Substitutions in a nanobody designed against RsfS

The target is ribosomal silencing factor RsfS from the Terrabacteria group.

Target sequence: MHLSGEEIALLAARAAEEKKAIDVLILDVREQTVLTDYFVVASAETPPHVRAIVEAIDERVAANGGHARRREGRQEARWVLLDYDSVMVHVMDEEVRDYYDLERLWKDAPRIGLSRMEERVRIGP

Starting nanobody, numbered sequentially along the chain: QVQLVESGGGLVQVGGSLRLSCVVSGSISSSYSMGWYRQAPGKRREMVADIIYDFFIIYAGSVKGRFTISRDNAKKTSYLQMNNVKPEDTGVYYCRLFSDGGYWGQGTQVTVSS

The predicted pose of the binder on its target:
């Protein structure tokens, strides 16, 4: 059974919030890029905090049957990228988050709140 | 003792093309990102293109569709293909490596003439 991009995005965002990630954001990028359907973006103050968030996301998605096809940046933990095909998760320290403000770079992509994403998962897009 | 050496800069006519190269020497982690930045006289250094790890690419709006960043992992080299250049593209182009706090090259001059 395959997790939808909506399900993966929600699981990742919830896990990040549970680990007290800063400024958790879901961007619907289906009309802006061919790389993926959603970005999930979160930040943290320290490398151990970034790693904790990444581990929580990886564990939560794996517990629901998903698997990242690519993981980058976990050792330095300044910008960690988890590629779930339909979702790219970006977990960054605050300095990287400020420099690459993805809201600015993808200003035309809709921002989806967690409650609204929950509705998409429950009743479909 | 990581070093970055840019090459390929020079004089180019408006509308022309130029290809910049940046070779990384020394020991670096296996997971690194590269980028190209530029600085015109009297202006701040600005991002032109970043390739995060080896696939997530970000371009400045002013160069999107005209410039292409790529990398060859076996050669530890990044390329910036500059097509349809404009006078505004004149400046010193710097290669950047995102590893262990970051490294910069010395820069290579690109001058666009009419």
């Amino acid at each position: 059974m395959h997790l939808s991009g909506e399900e993966i995005a929600l699981l990742a965002a919830r896990a990040a919030e549970e680990k007290k990630a800063i400024d958790v954001l879901i961007l619907d990028v289906r009309e802006q890029t061919v790389l993926t359907d959603y970005f999930v973006v979160a930040s943290a103050e320290t490398p151990p905090h970034v790693r904790a968030i990444v581990e929580a996301i990886d564990e939560r998605v794996a517990a629901n049957g998903g698997h990242a096809r690519r993981r980058e940046g976990r050792q330095e933990a300044r910008w960690v990228l988890l590629d779930y095909d339909s979702v790219m998760v970006h977990v960054m320290d605050e300095e990287v988050r400020d420099y690459y403000d993805l809201e600015r770079l993808w200003k035309d992509a809709p921002r989806i709140g967690l409650s609204r994403m929950e509705e998409r998962v429950r009743i479909g897009p | 003792q990581v070093q970055l050496v840019e090459s390929g800069g020079g004089l180019v006519q408006v509308g022309g093309s130029l290809r910049l190269s940046c070779v990384v020497s020394g020991s670096i982690s296996s997971s690194y990102s590269m980028g190209w930045y530029r600085q015109a006289p009297g202006k701040r250094r600005e991002m032109v293109a970043d390739i995060i790890y080896d696939f997530f690419i970000i371009y400045a709006g002013s160069v999107k569709g005209r410039f292409t960043i790529s990398r060859d992992n076996a050669k530890k080299t990044s390329y910036l293909q500059m097509n349809n250049v404009k006078p505004e593209d004149t400046g010193v182009y710097y290669c950047r490596l995102f590893s262990d706090g970051g490294y910069w090259g010395q820069g290579t001059q690109v001058t666009v003439s009419s």

Every structure and effect described here comes from computer prediction, not from measurement.

Problem: The starting nanobody is the first working design, and it has no reliable placement on the target, so the contacts of its CDR2 residues D50, Y53 and D54 are unknown. Are D50E, Y53W and D54M predicted to make it stickier?

Solution: No, less sticky. The variant cannot be placed reliably either, so no contacts explain the decline.

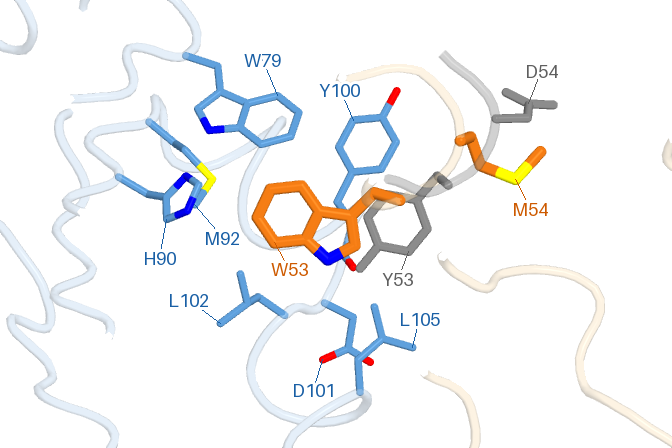
Y53W and D54M near target W79, H90 and Y100, with the old binder laid onto the new pose, old side chains in gray, new ones in orange and target residues in blue. These views use one predicted model apiece and draw its polar contacts as dashes; some don't hold up in repeat predictions, and the text doesn't count them.

Problem: D50I in CDR2 and D100H in CDR3 remove two negative charges whose contacts are unknown. Is this variant predicted to be a stronger binder than the working design, or a weaker one?

Solution: A weaker one. Its position remains uncertain, leaving the cause open, and the starting sequence stays.

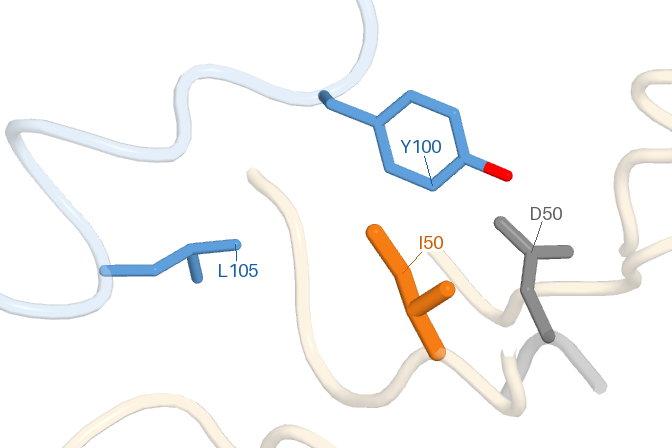
D50I with target Y100 and L105.

Problem: Y53H, D54S and F55S put smaller, polar side chains along a stretch of CDR2 with no established contacts. Would they be expected to help or hurt the interaction?

Solution: Help. A credible pose appears, and this variant becomes the working design. Binder H53 rests against target E72 and hydrogen-bonds to the backbone of target W79. Binder S54 hydrogen-bonds to target R70 and E72, and binder S55 to R70. Small hydroxyl groups probably suit this charged strand, and removing binder D54 may relieve repulsion from target E72, though the substitutions share the credit.

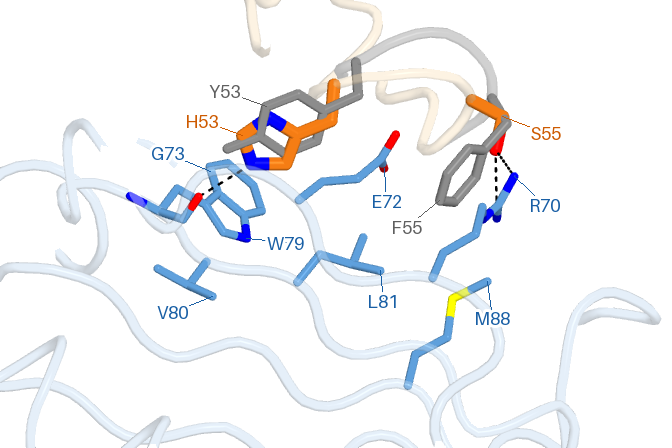
Y53H and F55S with target R70, E72, W79 and L81.

Problem: Binder S33 in CDR1 and G102 in CDR3 have no lasting contacts, while F98 in CDR3 only grazes target Y100. Do S33F, F98Y and G102V impair predicted binding?

Solution: No, they improve it greatly, and all are carried forward. Binder F33 lies against target W79 and Y100, binder Y98 against target V96, Y99 and Y100, and binder V102 against target Y99. Covering this largely aromatic patch with more nonpolar surface is the likely benefit, but no substitution is isolated.

The pose also shifts. Binder S31 reaches target E76 and R78, and binder H53 meets target L81. Binder F56 leaves L81, and binder S54 and S55 lose their hydrogen bonds to target R70.

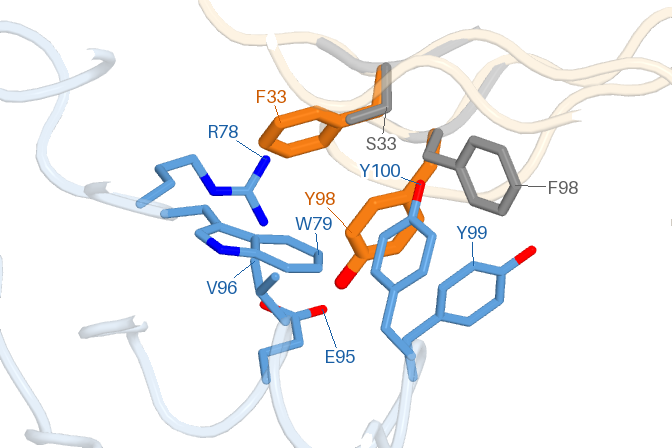
F98Y and S33F with target W79, V96, Y99 and Y100, the old binder laid onto the new pose.

Problem: Binder S30 in CDR1 brushes target E76, and binder F56 in CDR2 nestles among target L35, F39, W79, M88, H90 and W106. True or false: S30T with F56L strengthens predicted binding.

Solution: False; it gets much weaker. Binder T30 gains packing and a hydrogen bond with target E76, but binder L56 reaches only target M88. Binder S31 loses its contacts, and binder S55 trades packing against target R70 for a hydrogen bond. Leucine is hydrophobic too, yet probably cannot fill this pocket as a broad, flat ring does.

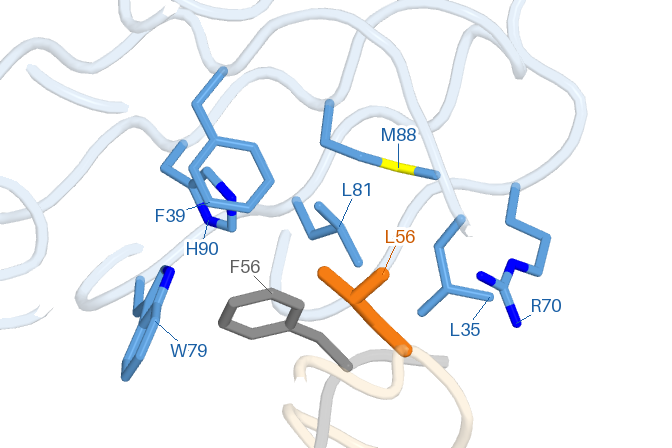
F56L with target L35, F39, W79, M88 and H90.

Problem: Binder H53 contacts target E72, W79 and L81, binder F56 occupies its pocket, and binder Y98 covers target V96, Y99 and Y100. Is the variant with H53Y, F56N and Y98F predicted to be a poorer binder than the working design?

Solution: Yes, far poorer, with no dependable pose. Polar asparagine seems ill suited to a mostly hydrophobic pocket, and tyrosine may not reproduce histidine's backbone bond. Their effects cannot be separated from that of Y98F.

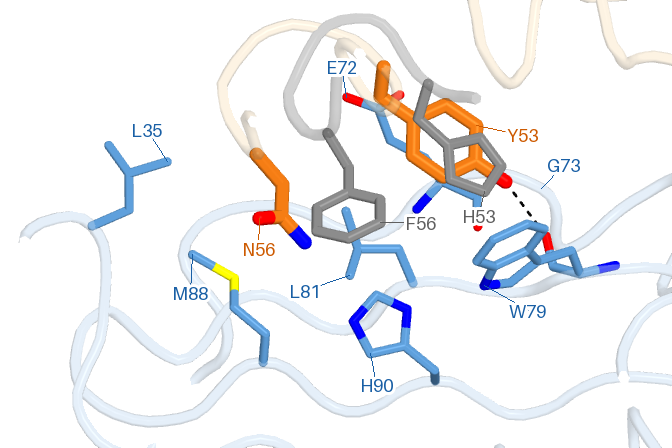
F56N and H53Y with target L35, E72, W79, L81 and M88.

Problem: In CDR3, binder R96 hydrogen-bonds to target Y99 and Y100 and leans on Y99. Binder Y98 sits on the same helix, while binder D100 has no regular partner. Are R96V, Y98L and D100R predicted to make the nanobody stickier?

Solution: No, much less sticky, and its placement becomes uncertain. The variant gives up arginine's hydrogen bonds and an aromatic ring while reversing a charge, and any of these could contribute.

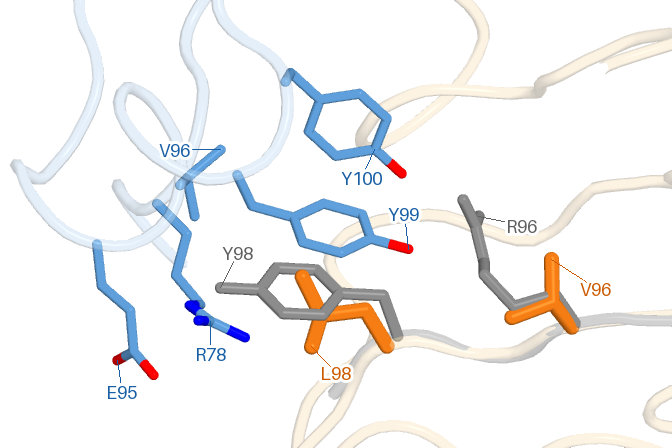
Y98L and R96V with target V96, Y99 and Y100, the variant laid onto the working design's pose.

Problem: Binder S29 in CDR1 makes no persistent contact, whereas binder R96 bonds to target Y99 and Y100. Do S29P and R96S give a stronger predicted binder than the working design, or a weaker one?

Solution: A stronger binder, which becomes the working design. Neither new residue holds a contact, and binder S31 loses target R78, so the contacts do not explain the gain. Proline might stiffen CDR1, or serine might spare the cost of confining a long, charged side chain. Arginine's hydrogen bonds appear dispensable, so their loss alone probably does not explain the preceding variant.

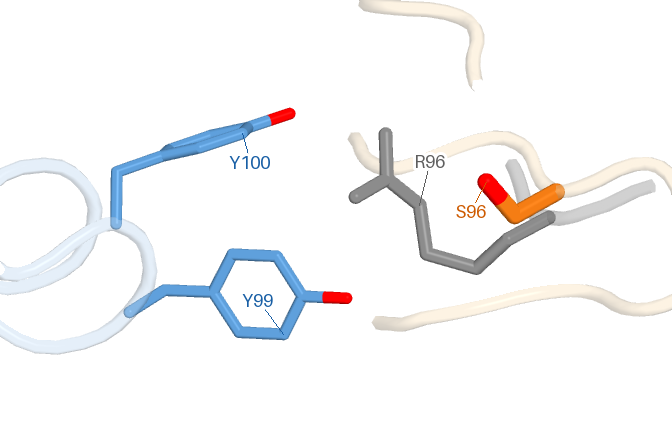
R96S with target Y99 and Y100.

Problem: In CDR2, binder I52 fits against target W79 and Y100, and binder S54 hydrogen-bonds to target E72 through side chain and backbone. Binder V102 touches target Y99. Would I52Y, S54F and V102K be expected to help or hurt?

Solution: Hurt, severely, leaving no trustworthy pose. The added rings may crowd CDR2, phenylalanine cannot supply serine's side-chain hydrogen bond, and lysine puts a charge at a nonpolar contact. The working design stays.

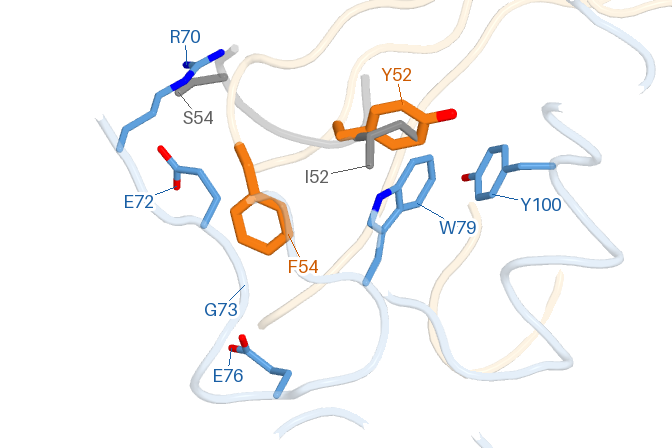
I52Y and S54F with target R70, E72, W79 and Y100.

Problem: Binder F33, Y98 and V102 together cover target W79, V96, Y99 and Y100. Do F33P, Y98F and V102A impair predicted binding?

Solution: Yes, it is heavily impaired. Yet each new residue keeps its predecessor's partners, binder F98 adds target E95, and binder P29 reaches target E76. The contacts therefore do not account for the drop. Proline and alanine may bury less surface against the same neighbors, or tyrosine's hydroxyl may matter.

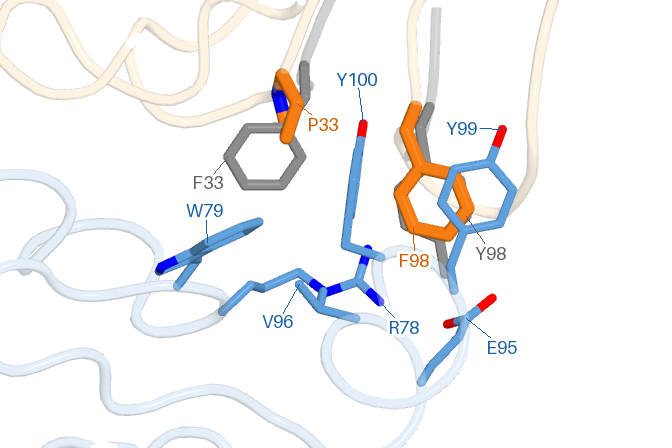
Y98F and F33P with target W79, E95, V96, Y99 and Y100.

Problem: Binder S30 skims target E76, binder I52 contacts target W79 and Y100, and binder S55 sits against target R70 while hydrogen-bonding to E72. True or false: S30N, I52K and S55L strengthen predicted binding.

Solution: False; it gets far weaker, and the nanobody has no settled position. Plausibly, lysine's charge is costly to bury where isoleucine sat, while leucine removes a useful hydroxyl beside the charged strand. Neither explanation is tested alone.

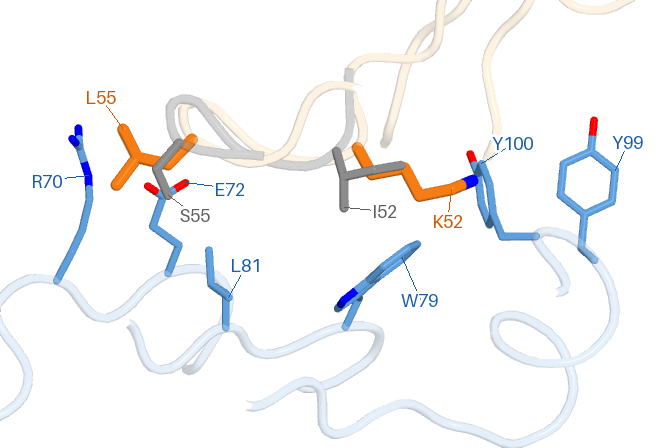
I52K and S55L with target R70, E72, W79 and Y100, the variant laid onto the working design's pose.

Problem: Binder F33 rests on target W79 and Y100, and binder H53 both contacts W79 and bonds to its backbone. Is the variant with F33P and H53F predicted to be a poorer binder than the working design?

Solution: Yes, much poorer, and it cannot be positioned reliably. F33P has already appeared in a variant that keeps its pose, so suspicion falls on H53F, whose ring cannot donate a conventional hydrogen bond.

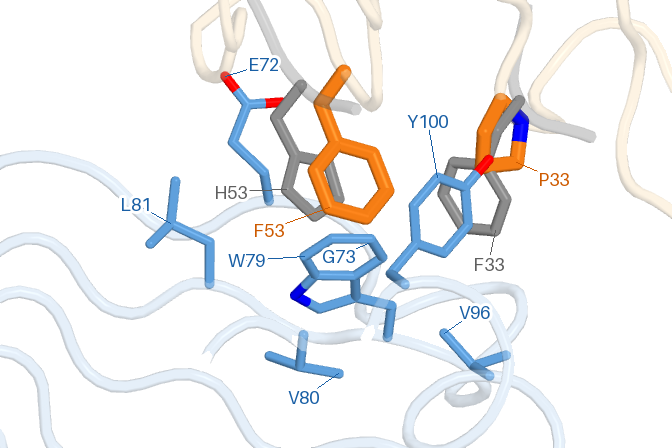
H53F and F33P with target E72, W79, L81 and Y100.

Problem: H53F now comes with Y98F, altering the binder residues that meet target E72, W79 and L81 on one side and V96, Y99 and Y100 on the other. Is the pair predicted to make the nanobody stickier?

Solution: No, far less sticky, again without a firm pose. Y98F has also been compatible with a pose, which strengthens the inference that binder H53 helps anchor the complex, although its replacement is never tested alone.

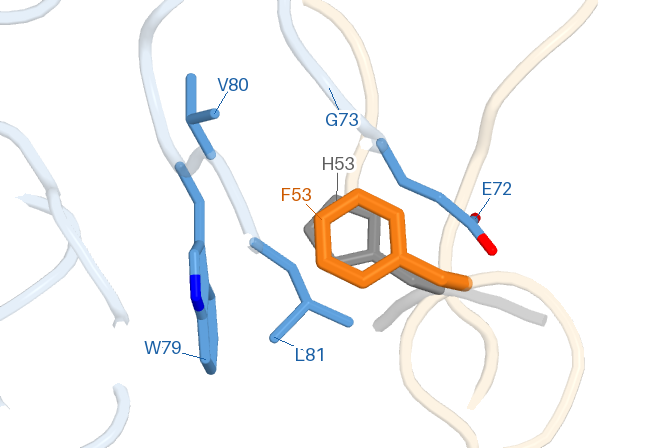
H53F with target E72, G73, W79 and L81.

Problem: In CDR3, binder Y98 lies on the helix bearing target V96, Y99 and Y100, and the backbone of binder S99 hydrogen-bonds to target R78. Do Y98E and S99R give a stronger predicted binder than the working design, or a weaker one?

Solution: A much weaker one, with no convincing placement. Glutamate probably covers the nonpolar patch poorly and may repel target E95, while the new arginine may repel target R78.

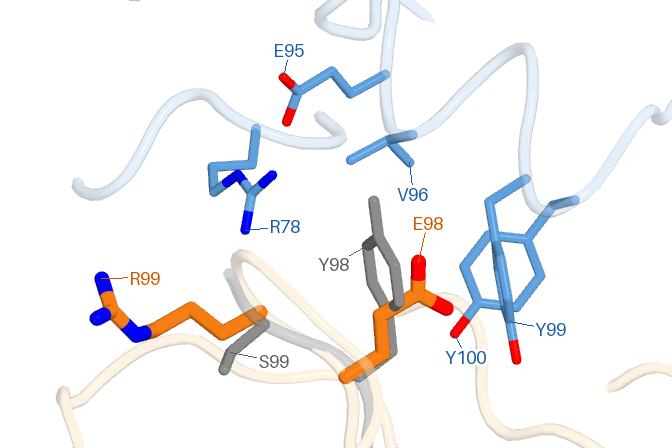
Y98E and S99R with target R78, E95, V96, Y99 and Y100, the variant laid onto the working design's pose.

Problem: Binder I52 touches target W79 and Y100, and binder F56 fills the pocket lined by target L35, F39, W79, M88, H90 and W106. Would I52W and F56G be expected to help or hurt?

Solution: Hurt, by a wide margin, and the pose becomes doubtful. Glycine would leave the pocket empty, and tryptophan may be too bulky for isoleucine's place. Both readings fit the other substitutions at these positions.

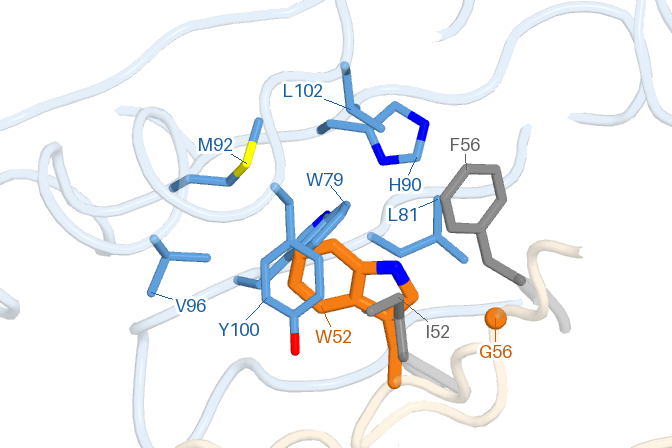
F56G and I52W with target W79, H90, Y100 and L102, the variant laid onto the working design's pose.

Problem: Binder S31 in CDR1 touches target E76, binder H53 bonds to the backbone of target W79, and binder Y98 covers the target helix. Do S31Y, H53Q and Y98V impair predicted binding?

Solution: Yes, sharply, and no clear pose remains. Glutamine can hydrogen-bond but lacks histidine's ring shape, valine offers less reach than tyrosine, and the new tyrosine may crowd the target loop. Any or all could be responsible.

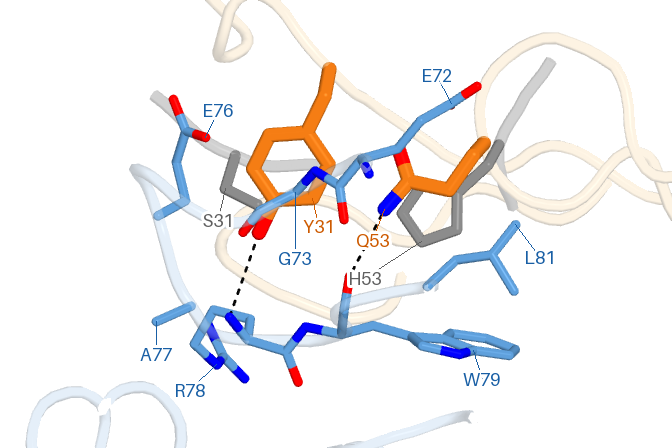
H53Q and S31Y with target E72, E76, R78 and W79.

Problem: Binder S30 makes glancing contact with target E76, and binder S99 bonds through its backbone to target R78. True or false: S30R with S99K strengthens predicted binding.

Solution: False; it gets weaker, though the pose survives. Binder R30 merely grazes target Q75 and E76, binder K99 keeps the backbone bond, and binder F56 adds target L81. These contacts do not explain the decline, but lysine near target R78 may be unfavorable, as arginine may be at the same position.

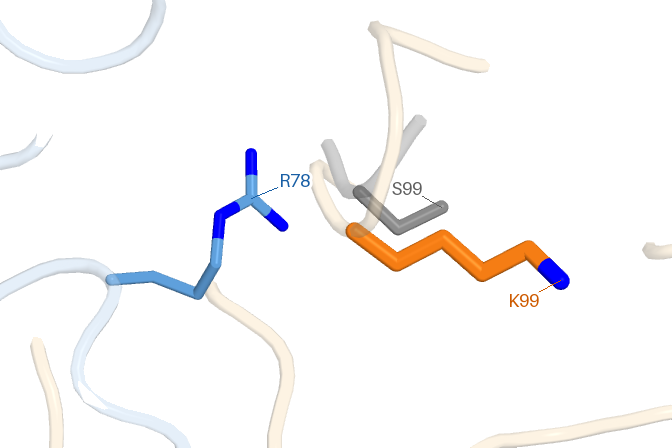
S99K with target R78.

The best design overall is the working design carrying S29P, S33F, Y53H, D54S, F55S, R96S, F98Y and G102V. It is predicted to bind far better than the start, with moderate confidence in its interface.

Final sequence: QVQLVESGGGLVQVGGSLRLSCVVSGSIPSSYFMGWYRQAPGKRREMVADIIHSSFIIYAGSVKGRFTISRDNAKKTSYLQMNNVKPEDTGVYYCSLYSDGVYWGQGTQVTVSS

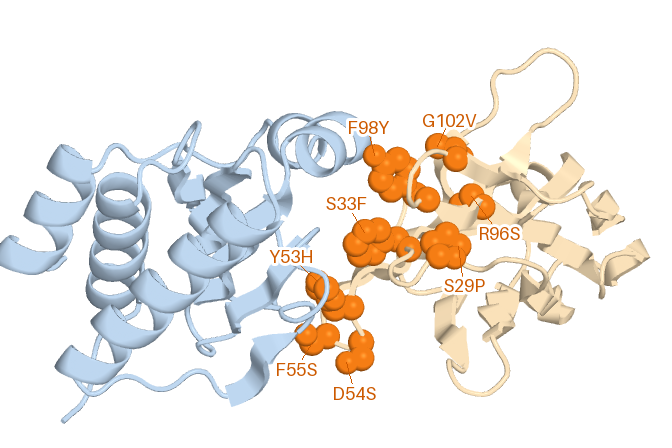
The final complex, with the target in pale blue, the binder in pale orange and side chains that differ from the start as orange spheres.

The predictions favor a binder that covers the target's aromatic and hydrophobic surface. Binder F56 supplies a ring for the pocket around target F39, W79 and M88, with binder I58 against target L105 and W106. Binder F33 and the moderately sized I52 meet target W79 and Y100, which binder D50 also touches at Y100. Binder Y98 and V102 bring an aromatic ring and a branched nonpolar side chain to the helix around target Y99.

At the polar edge, the predictions favor histidine at binder position 53, bonded to the backbone of target W79, and small hydroxyl side chains at 54 and 55 beside target R70 and E72. Serines at binder 31 and 99 meet target E76 and R78, and the best design has proline at 29 and serine at 96, neither in steady contact.

They disfavor shrinking binder 33, 56 or 98, replacing H53, adding bulk at 52, 54 or 55, putting charge at 52, 98 or 102, and placing a positive side chain at 99. Because every variant combines substitutions, these preferences remain inferences about the individual positions.